Q: The target is a phosphotransferase from Cohnella cholangitidis: MDSAHPLCTADRVKSFCTAPPAEFIEVAEELRSIGGAIQGFRALLDTFRTLPHQLIHGDINHSNSLVSGADSNRLAAILDFEFCTWDLRVMEIAVMISGFLNGNDVMAKIELFLRGAGEQLSLDRAEIEAIPSLVRLRNLDVFLHFLGRYWDGVDDLSVLLEQTRSVHEGLSELKRVEERLSELSFRYLMP

The starting minibinder is: EVDIIFLKAEDDEELEIIKEQIESNPNVLSVKVKRLSDNIVDIYVKYIHEGEEYEAIYKVFIFR

Modelled complex:
């Protein structure tokens, strides 16, 4: 049974990103950059497993919320990892921040968010240190989600091209802001 | 222990949709809304899961 599932093995993704089909030539540099970032995460995945997890206590959680959350992209297909089963409390922070990267007033939104979040939540040092990496991971997960959809025949070429550009732009913005993001995260989320 | 969920809304109209969706869930016992600023609204929710009561705070950030 060829499931619509994890077509995104690490080797297949690596090959796609480094030597993409001809119809992806216009985003070849973006793919190379994304592929390099994905390769960099293998060493970090074990450290993410040690972070505190949030227990789901009812029908009202962000993965099954009454309000439709963004589709969770699954890194699991690439790294043999069931990321959607993790419910890291720090991932709530990372998902929100990743959503600001392609918009306007990125740092103002980050600071407003972190200040507000810090009124309700304090994280330990390891969680705070992980925030920039988890934001990057979320951005890559979005790419992997759309790559998988394209390979499954659900989305056409133009969707994946657009998402490739968007993810690359988000990763580029994260590089520009991540030092300040880390500073603000320690300021507002440290007990 | 109270779960904290972060949500984004584009405006007060989307915030109202979020509130209505929460209120329509049959397991929800009560909903209290507290606006903290033009950009932040907390929604306090009590709900039942498997016969037990729980609380959650949906902290909604409004970015126009």
């Amino acid at each position: 049974m060829d499931s619509a599932h994890p077509l995104c093995t690490a080797d297949r993704v690596k090959s796609f990103c480094t030597a993409p089909p001809a119809e992806f030539i216009e985003v070849a540099e973006e793919l190379r950059s994304i592929g390099g970032a994905i390769q960099g995460f293998r060493a970090l995945l074990d450290t993410f497993r040690t972070l505190p997890h949030q227990l789901i206590h009812g029908d009202i959680n962000h993965s099954n919320s009454l309000v439709s959350g963004a589709d969770s992209n699954r890194l699991a297909a690439i790294l043999d990892f069931e990321f959607c089963t993790w419910d890291l409390r720090v991932m709530e922070i990372a998902v929100m921040i990743s959503g600001f990267l392609n918009g306007n007033d990125v740092m103002a939104k980050i600071e407003l968010f972190l200040r507000g979040a810090g009124e309700q939540l304090s994280l330990d040092r390891a969680e705070i240190e992980a925030i920039p990496s988890l934001v990057r991971l979320r951005n890559l997960d979005v790419f992997l989600h759309f790559l998988g959809r394209y390979w499954d025949g659900v989305d056409d070429l133009s969707v994946l091209l657009e998402q490739t550009r968007s993810v690359h732009e988000g990763l580029s913005e994260l590089k520009r802001v991540e030092e300040r993001l880390s500073e603000l995260s320690f300021r507002y989320l440290m007990p | 222990e109270v779960d904290i969920i972060f949500l984004k809304a584009e405006d007060d109209e989307e915030l109202e949709i979020i509130k209505e969706q929460i209120e329509s869930n049959p397991n929800v016992l009560s909903v209290k809304v507290k606006r903290l600023s033009d950009n932040i609204v907390d929604i306090y929710v009590k709900y039942i899961h498997e016969g037990e009561e729980y609380e959650a705070i949906y902290k909604v950030f409004i970015f126009r």

A: All structures and outcomes here are computed, so stronger and weaker refer to predictions, never to measured affinities.

Q: What does Ile5→Leu + Tyr54→Arg + Lys59→Met do to the starting binder, our first reference?

A: Ile5, on strand 1, grazes target Glu92. On strand 4, Tyr54 has no steady contact, while Lys59 lies against target Gly116 and Gln120 and forms a salt bridge with Glu119. Computed binding holds about level, so the reference stays. The binder shifts, with Leu5 meeting target Glu92, Arg54 reaching Leu55, and Met59 covering Gly116, Ala117 and Gln120. New packing may offset the lost charge pair.

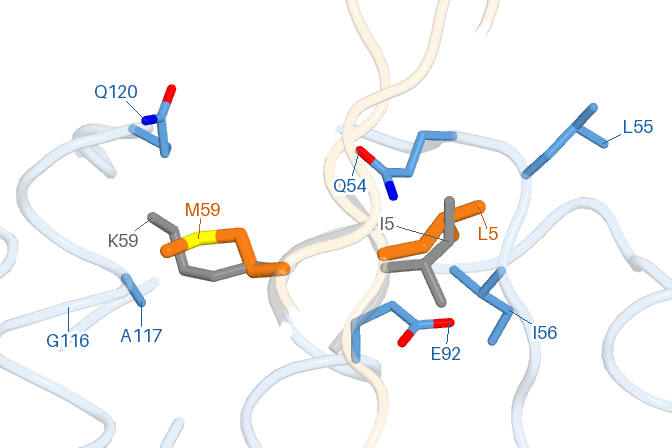
Lys59→Met and Ile5→Leu near target Glu92, Gly116 and Gln120, with old side chains gray, new ones orange and target residues blue. These views use one predicted model apiece and draw its polar contacts as dashes; the text counts only contacts that most of the models share.

Q: What about Lys8→Ile + Tyr47→Phe + Phe61→Tyr?

A: Lys8, on strand 1, rests on target Met96, and Phe61, on strand 4, sits against Met96, Phe113 and Gly116. Tyr47, on strand 3, has no lasting contact. The modelled interaction gets weaker, with no reliable pose. A hydroxyl may suit that greasy patch poorly, though the other swaps could be responsible.

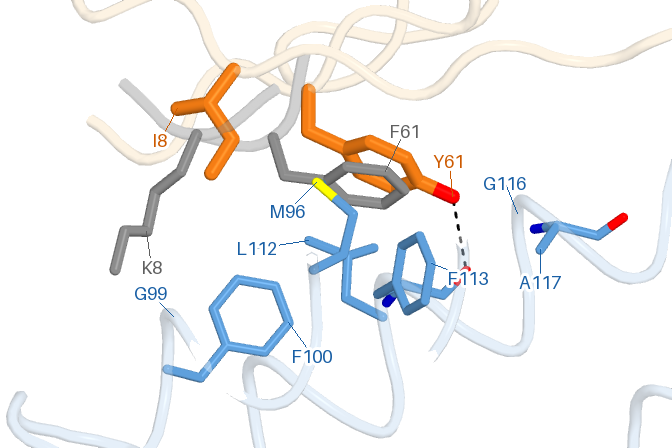
Phe61→Tyr and Lys8→Ile beside target Met96, Phe113 and Gly116.

Q: And Leu7→Phe + Tyr58→Leu?

A: Leu7, on strand 1, brushes target Met96, and Tyr58, on strand 4, holds no steady contact. Computed binding goes down. In a shifted pose, Phe7 only skims target Ser63, Asn64 and Met96, and Leu58 engages nothing. The added ring seems to find no pocket.

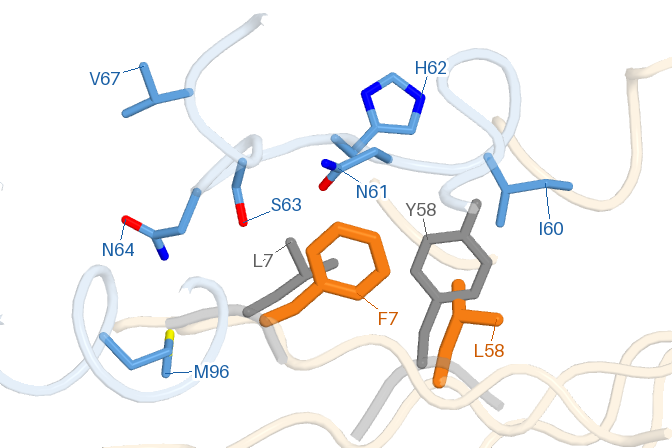
Leu7→Phe and Tyr58→Leu near target Ser63, Asn64 and Met96.

Q: How does Val2→Leu + Asp3→Ala + Ile57→Leu fare?

A: Val2 and Asp3, in the opening loop, make no stable contact, while Ile57, on strand 4, just reaches target Gln120. The modelled interaction gets stronger, and this becomes the reference. Leu57 packs against that glutamine, although binder Lys59 loses its salt bridge. Leucine's different branching may fit better, but the loop swaps could contribute without touching the target.

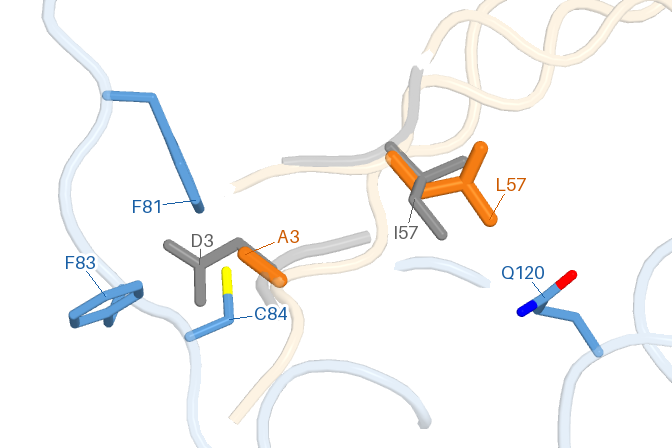
Asp3→Ala and Ile57→Leu with target Phe81, Phe83 and Gln120.

Q: With those swaps kept, what does Glu14→Trp + Tyr58→Val do?

A: Neither Glu14, in the binder's helix, nor Tyr58 steadily touches the target. Computed binding goes down sharply, and the pose becomes uncertain. Contacts do not explain this; the binder's own fold might be disturbed.

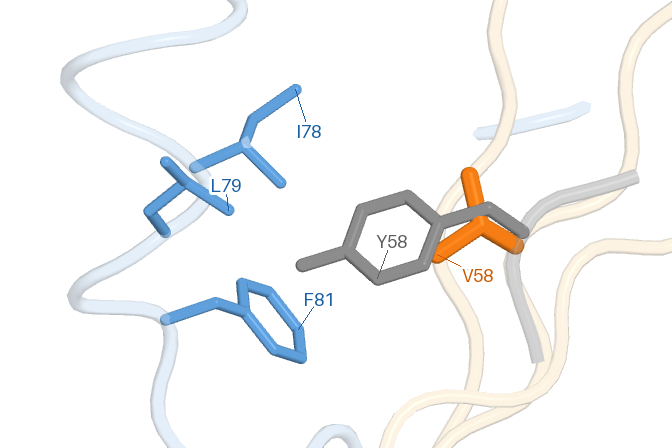
Tyr58→Val near target Ile78, Leu79 and Phe81.

Q: What happens with Glu1→Lys + Ile40→Ala?

A: Glu1, at the binder's tip, has no regular partner, and Ile40, on strand 3, grazes target Gly116. The modelled interaction gets weaker. Neither new residue engages, and as the binder shifts, its Phe6 leaves target Glu92 while its Lys59 regains the salt bridge. Isoleucine's bulk may help seat the sheet.

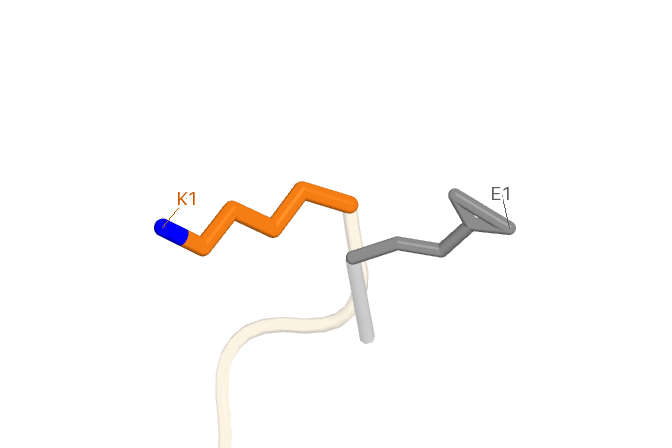
Glu1→Lys, with no target residue close enough to draw.

Q: And Ala3→Ile + Gln21→Met + Lys59→Tyr?

A: Ala3 and the helix residue Gln21 lack steady contacts, while Lys59 now leans on target Gln120. The modelled interaction gets much weaker, leaving no trustworthy pose. A rigid ring may fit against the target helix less easily than a flexible chain, though no swap is isolated.

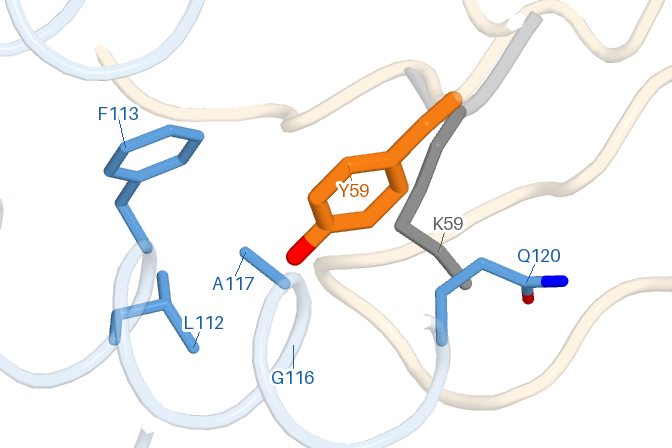
Lys59→Tyr beside target Gly116, Ala117 and Gln120.

Q: What comes of Glu14→Val + Leu36→Val + Asp42→Asn?

A: Glu14 and Leu36, the latter on strand 2, have no settled contact, and Asp42, on strand 3, brushes target Gln120. Computed binding goes down steeply, with no dependable pose. Both replacements of Glu14 remove a charge and accompany large losses, but neither comes alone, so the cause stays open.

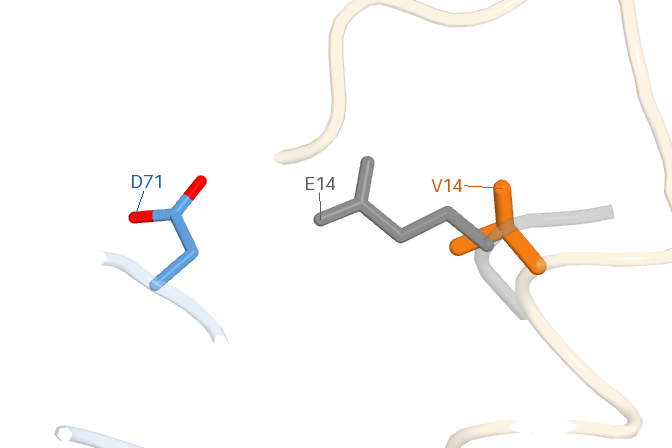
Glu14→Val near target Asp71.

Q: How about Leu7→Asp + Leu57→Asp?

A: Leu7 skims target Met96, and Leu57 rests against Gln120. The modelled interaction gets far weaker, and the binder cannot be placed confidently. Aspartate is short, costly to bury and poor in strands, so both packing and the sheet may suffer.

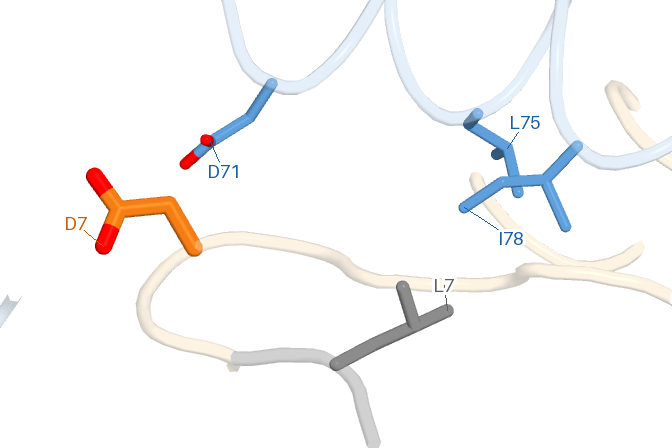
Leu7→Asp near target Asp71, Leu75 and Ile78.

Q: What does Ala3→His + Ile4→Leu + Ile18→Leu change?

A: Ile4, on strand 1, lies against target Gln120 and Leu121; Ala3 and the helix residue Ile18 have no steady partners. Computed binding is essentially unchanged, and the reference stands. Leu4 keeps the same partners in a shifted pose, suggesting that either aliphatic shape fits. Binder Lys59 recovers its salt bridge without an overall gain.

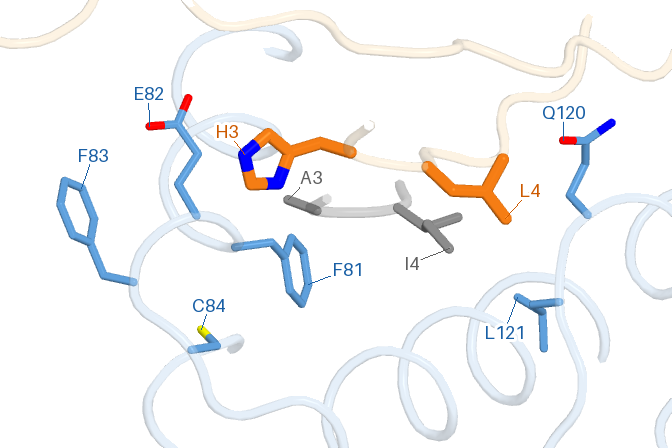
Ile4→Leu and Ala3→His near target Phe83, Gln120 and Leu121.

Q: And Ile4→Tyr + Tyr47→Phe?

A: Ile4 again starts on target Gln120 and Leu121, and Tyr47 has no stable contact. Computed binding goes down. Tyr4 keeps both partners, but the binder moves, and its Phe6 trades target Glu92 and Met96 for Gln120. The larger ring may push the strand out of place, though the hydroxyl lost at binder position 47 could also matter.

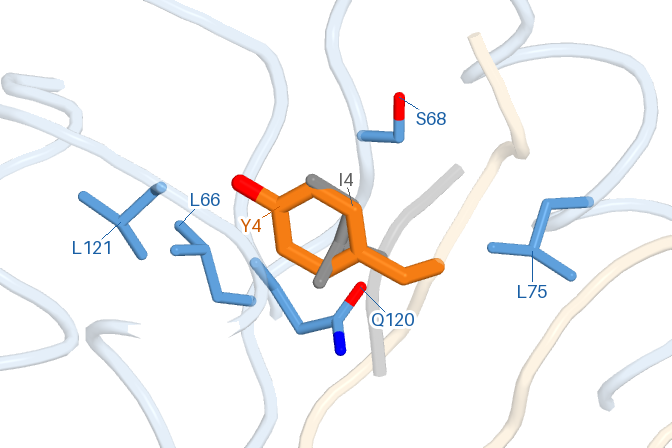
Ile4→Tyr with target Leu66, Gln120 and Leu121.

Q: What follows from Glu1→Asp + Leu7→Arg + Tyr47→Trp?

A: Of these, only Leu7 touches the target, lightly, at Met96. The modelled interaction gets much weaker, with no convincing pose. Aromatic, acidic and basic replacements of Leu7 all accompany losses, hinting that leucine's size and greasiness matter, although each comes with other swaps.

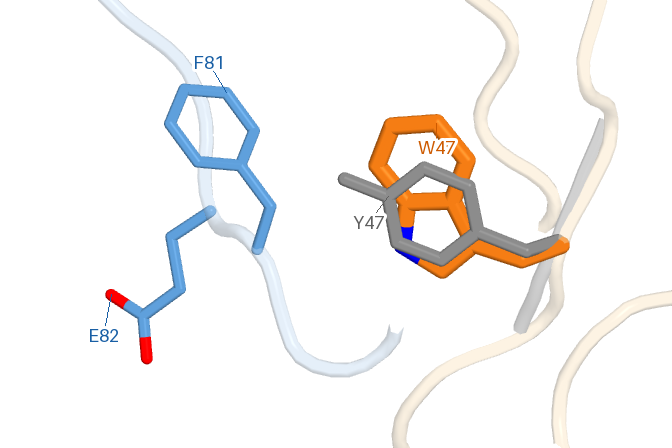
Tyr47→Trp near target Phe81 and Glu82.

Q: What about Glu55→Gln + Phe61→Val?

A: Both lie on strand 4, where Glu55 has no lasting contact and Phe61 covers target Met96, Phe113 and Gly116. Computed binding goes down heavily, and no pose is reliable. Valine probably leaves a gap where the ring lies against the glycine. With the earlier tyrosine variant, this suggests a site particular about both size and polarity.

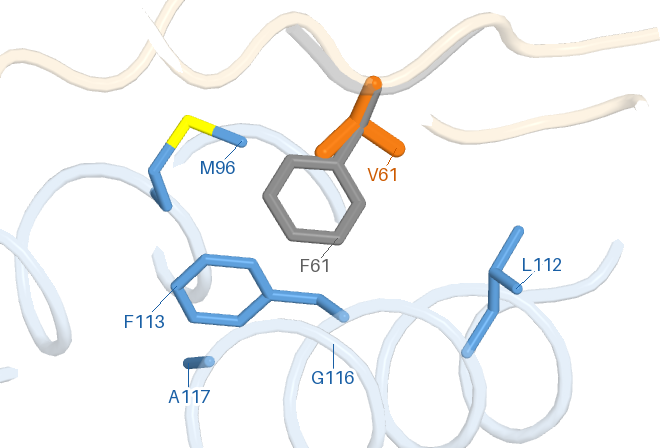
Phe61→Val beside target Met96, Phe113 and Gly116.

Q: How does Ile22→Leu + Phe63→Ile turn out?

A: Ile22, in the helix, has no steady contact, while Phe63, on strand 4, nestles against target Phe100, Lys109 and Leu112. The modelled interaction stays about as strong, so the reference remains. The pose shifts, Ile63 keeps those partners, and binder Arg64 gains a backbone hydrogen bond to target Lys109. A ring seems optional here.

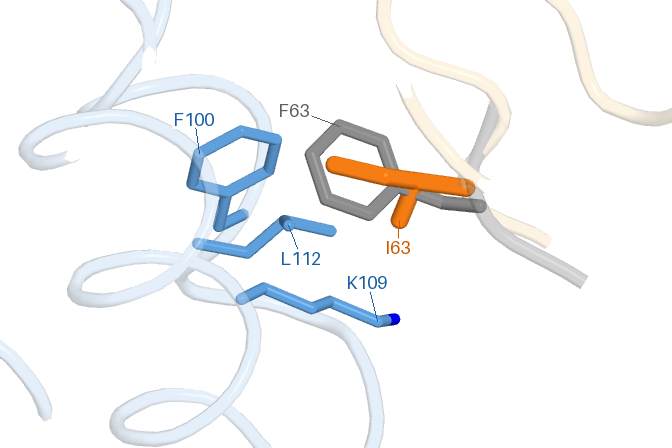
Phe63→Ile with target Phe100, Lys109 and Leu112.

Q: And Asp42→Asn + Lys59→Met?

A: Asp42 grazes target Gln120, and Lys59 packs against it. Computed binding goes up greatly, making this the reference. The new residues keep those contacts, while binder Tyr54 gains target Leu55 and binder Tyr58 gains target Ile60. Neutral side chains may be easier to bury beside the glutamine. Each swap appears earlier in other company without a gain, so neither earns the credit alone.

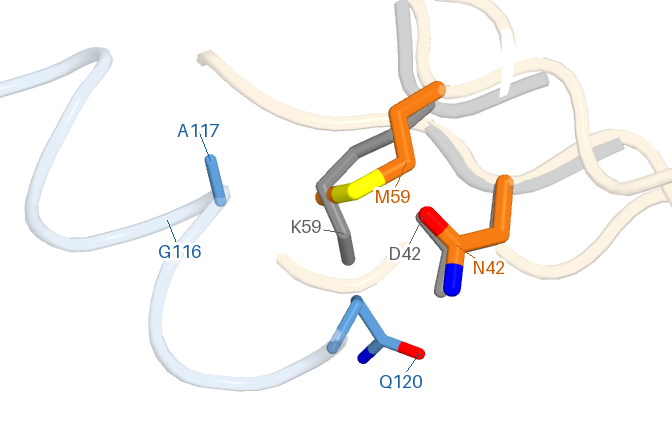
Lys59→Met and Asp42→Asn beside target Gly116, Ala117 and Gln120.

Q: Which design is best overall?

A: That last one, carrying Val2→Leu + Asp3→Ala + Asp42→Asn + Ile57→Leu + Lys59→Met. Its modelled interaction is far stronger than the start's, and its pose is confident.

Its sequence is: ELAIIFLKAEDDEELEIIKEQIESNPNVLSVKVKRLSDNIVNIYVKYIHEGEEYEALYMVFIFR

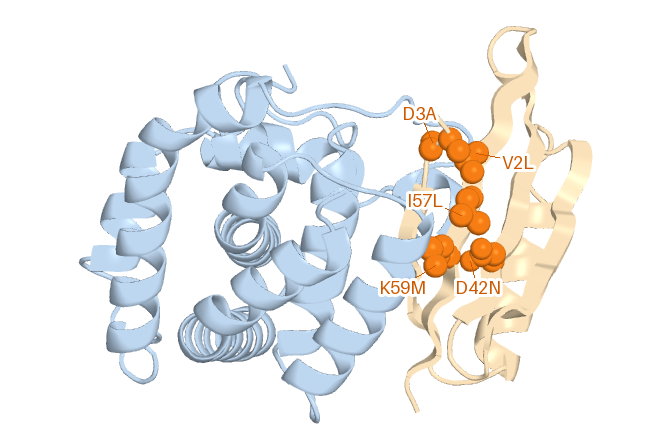
The final complex, with the target pale blue, the binder pale orange and changed side chains as orange spheres.

Q: What does this target want from a binder?

A: The predictions favor a sheet presenting hydrophobic side chains to the target's helices. Binder Phe6 and Phe61 share target Met96 and Phe113, and binder position 63 covers target Phe100 and Leu112 with phenylalanine or isoleucine. Around target Gln120, they favor isoleucine or leucine at binder position 4, leucine at 57, and Met59 paired with Asn42. The salt bridge to target Glu119 appears dispensable.

The final model also engages a target loop. Binder Tyr47 hydrogen-bonds to target His57, binder Asn27 and His49 to target Asp59, and binder Tyr58 to the backbone of target Ile60. These call for polar groups, and may explain why variants replacing either tyrosine fare poorly.

The predictions disfavor rings at binder positions 4 and 59, charge at 7 and 57, and shrinking Phe61 or adding a hydroxyl to it. Each of those lessons rests on combined swaps and remains an inference.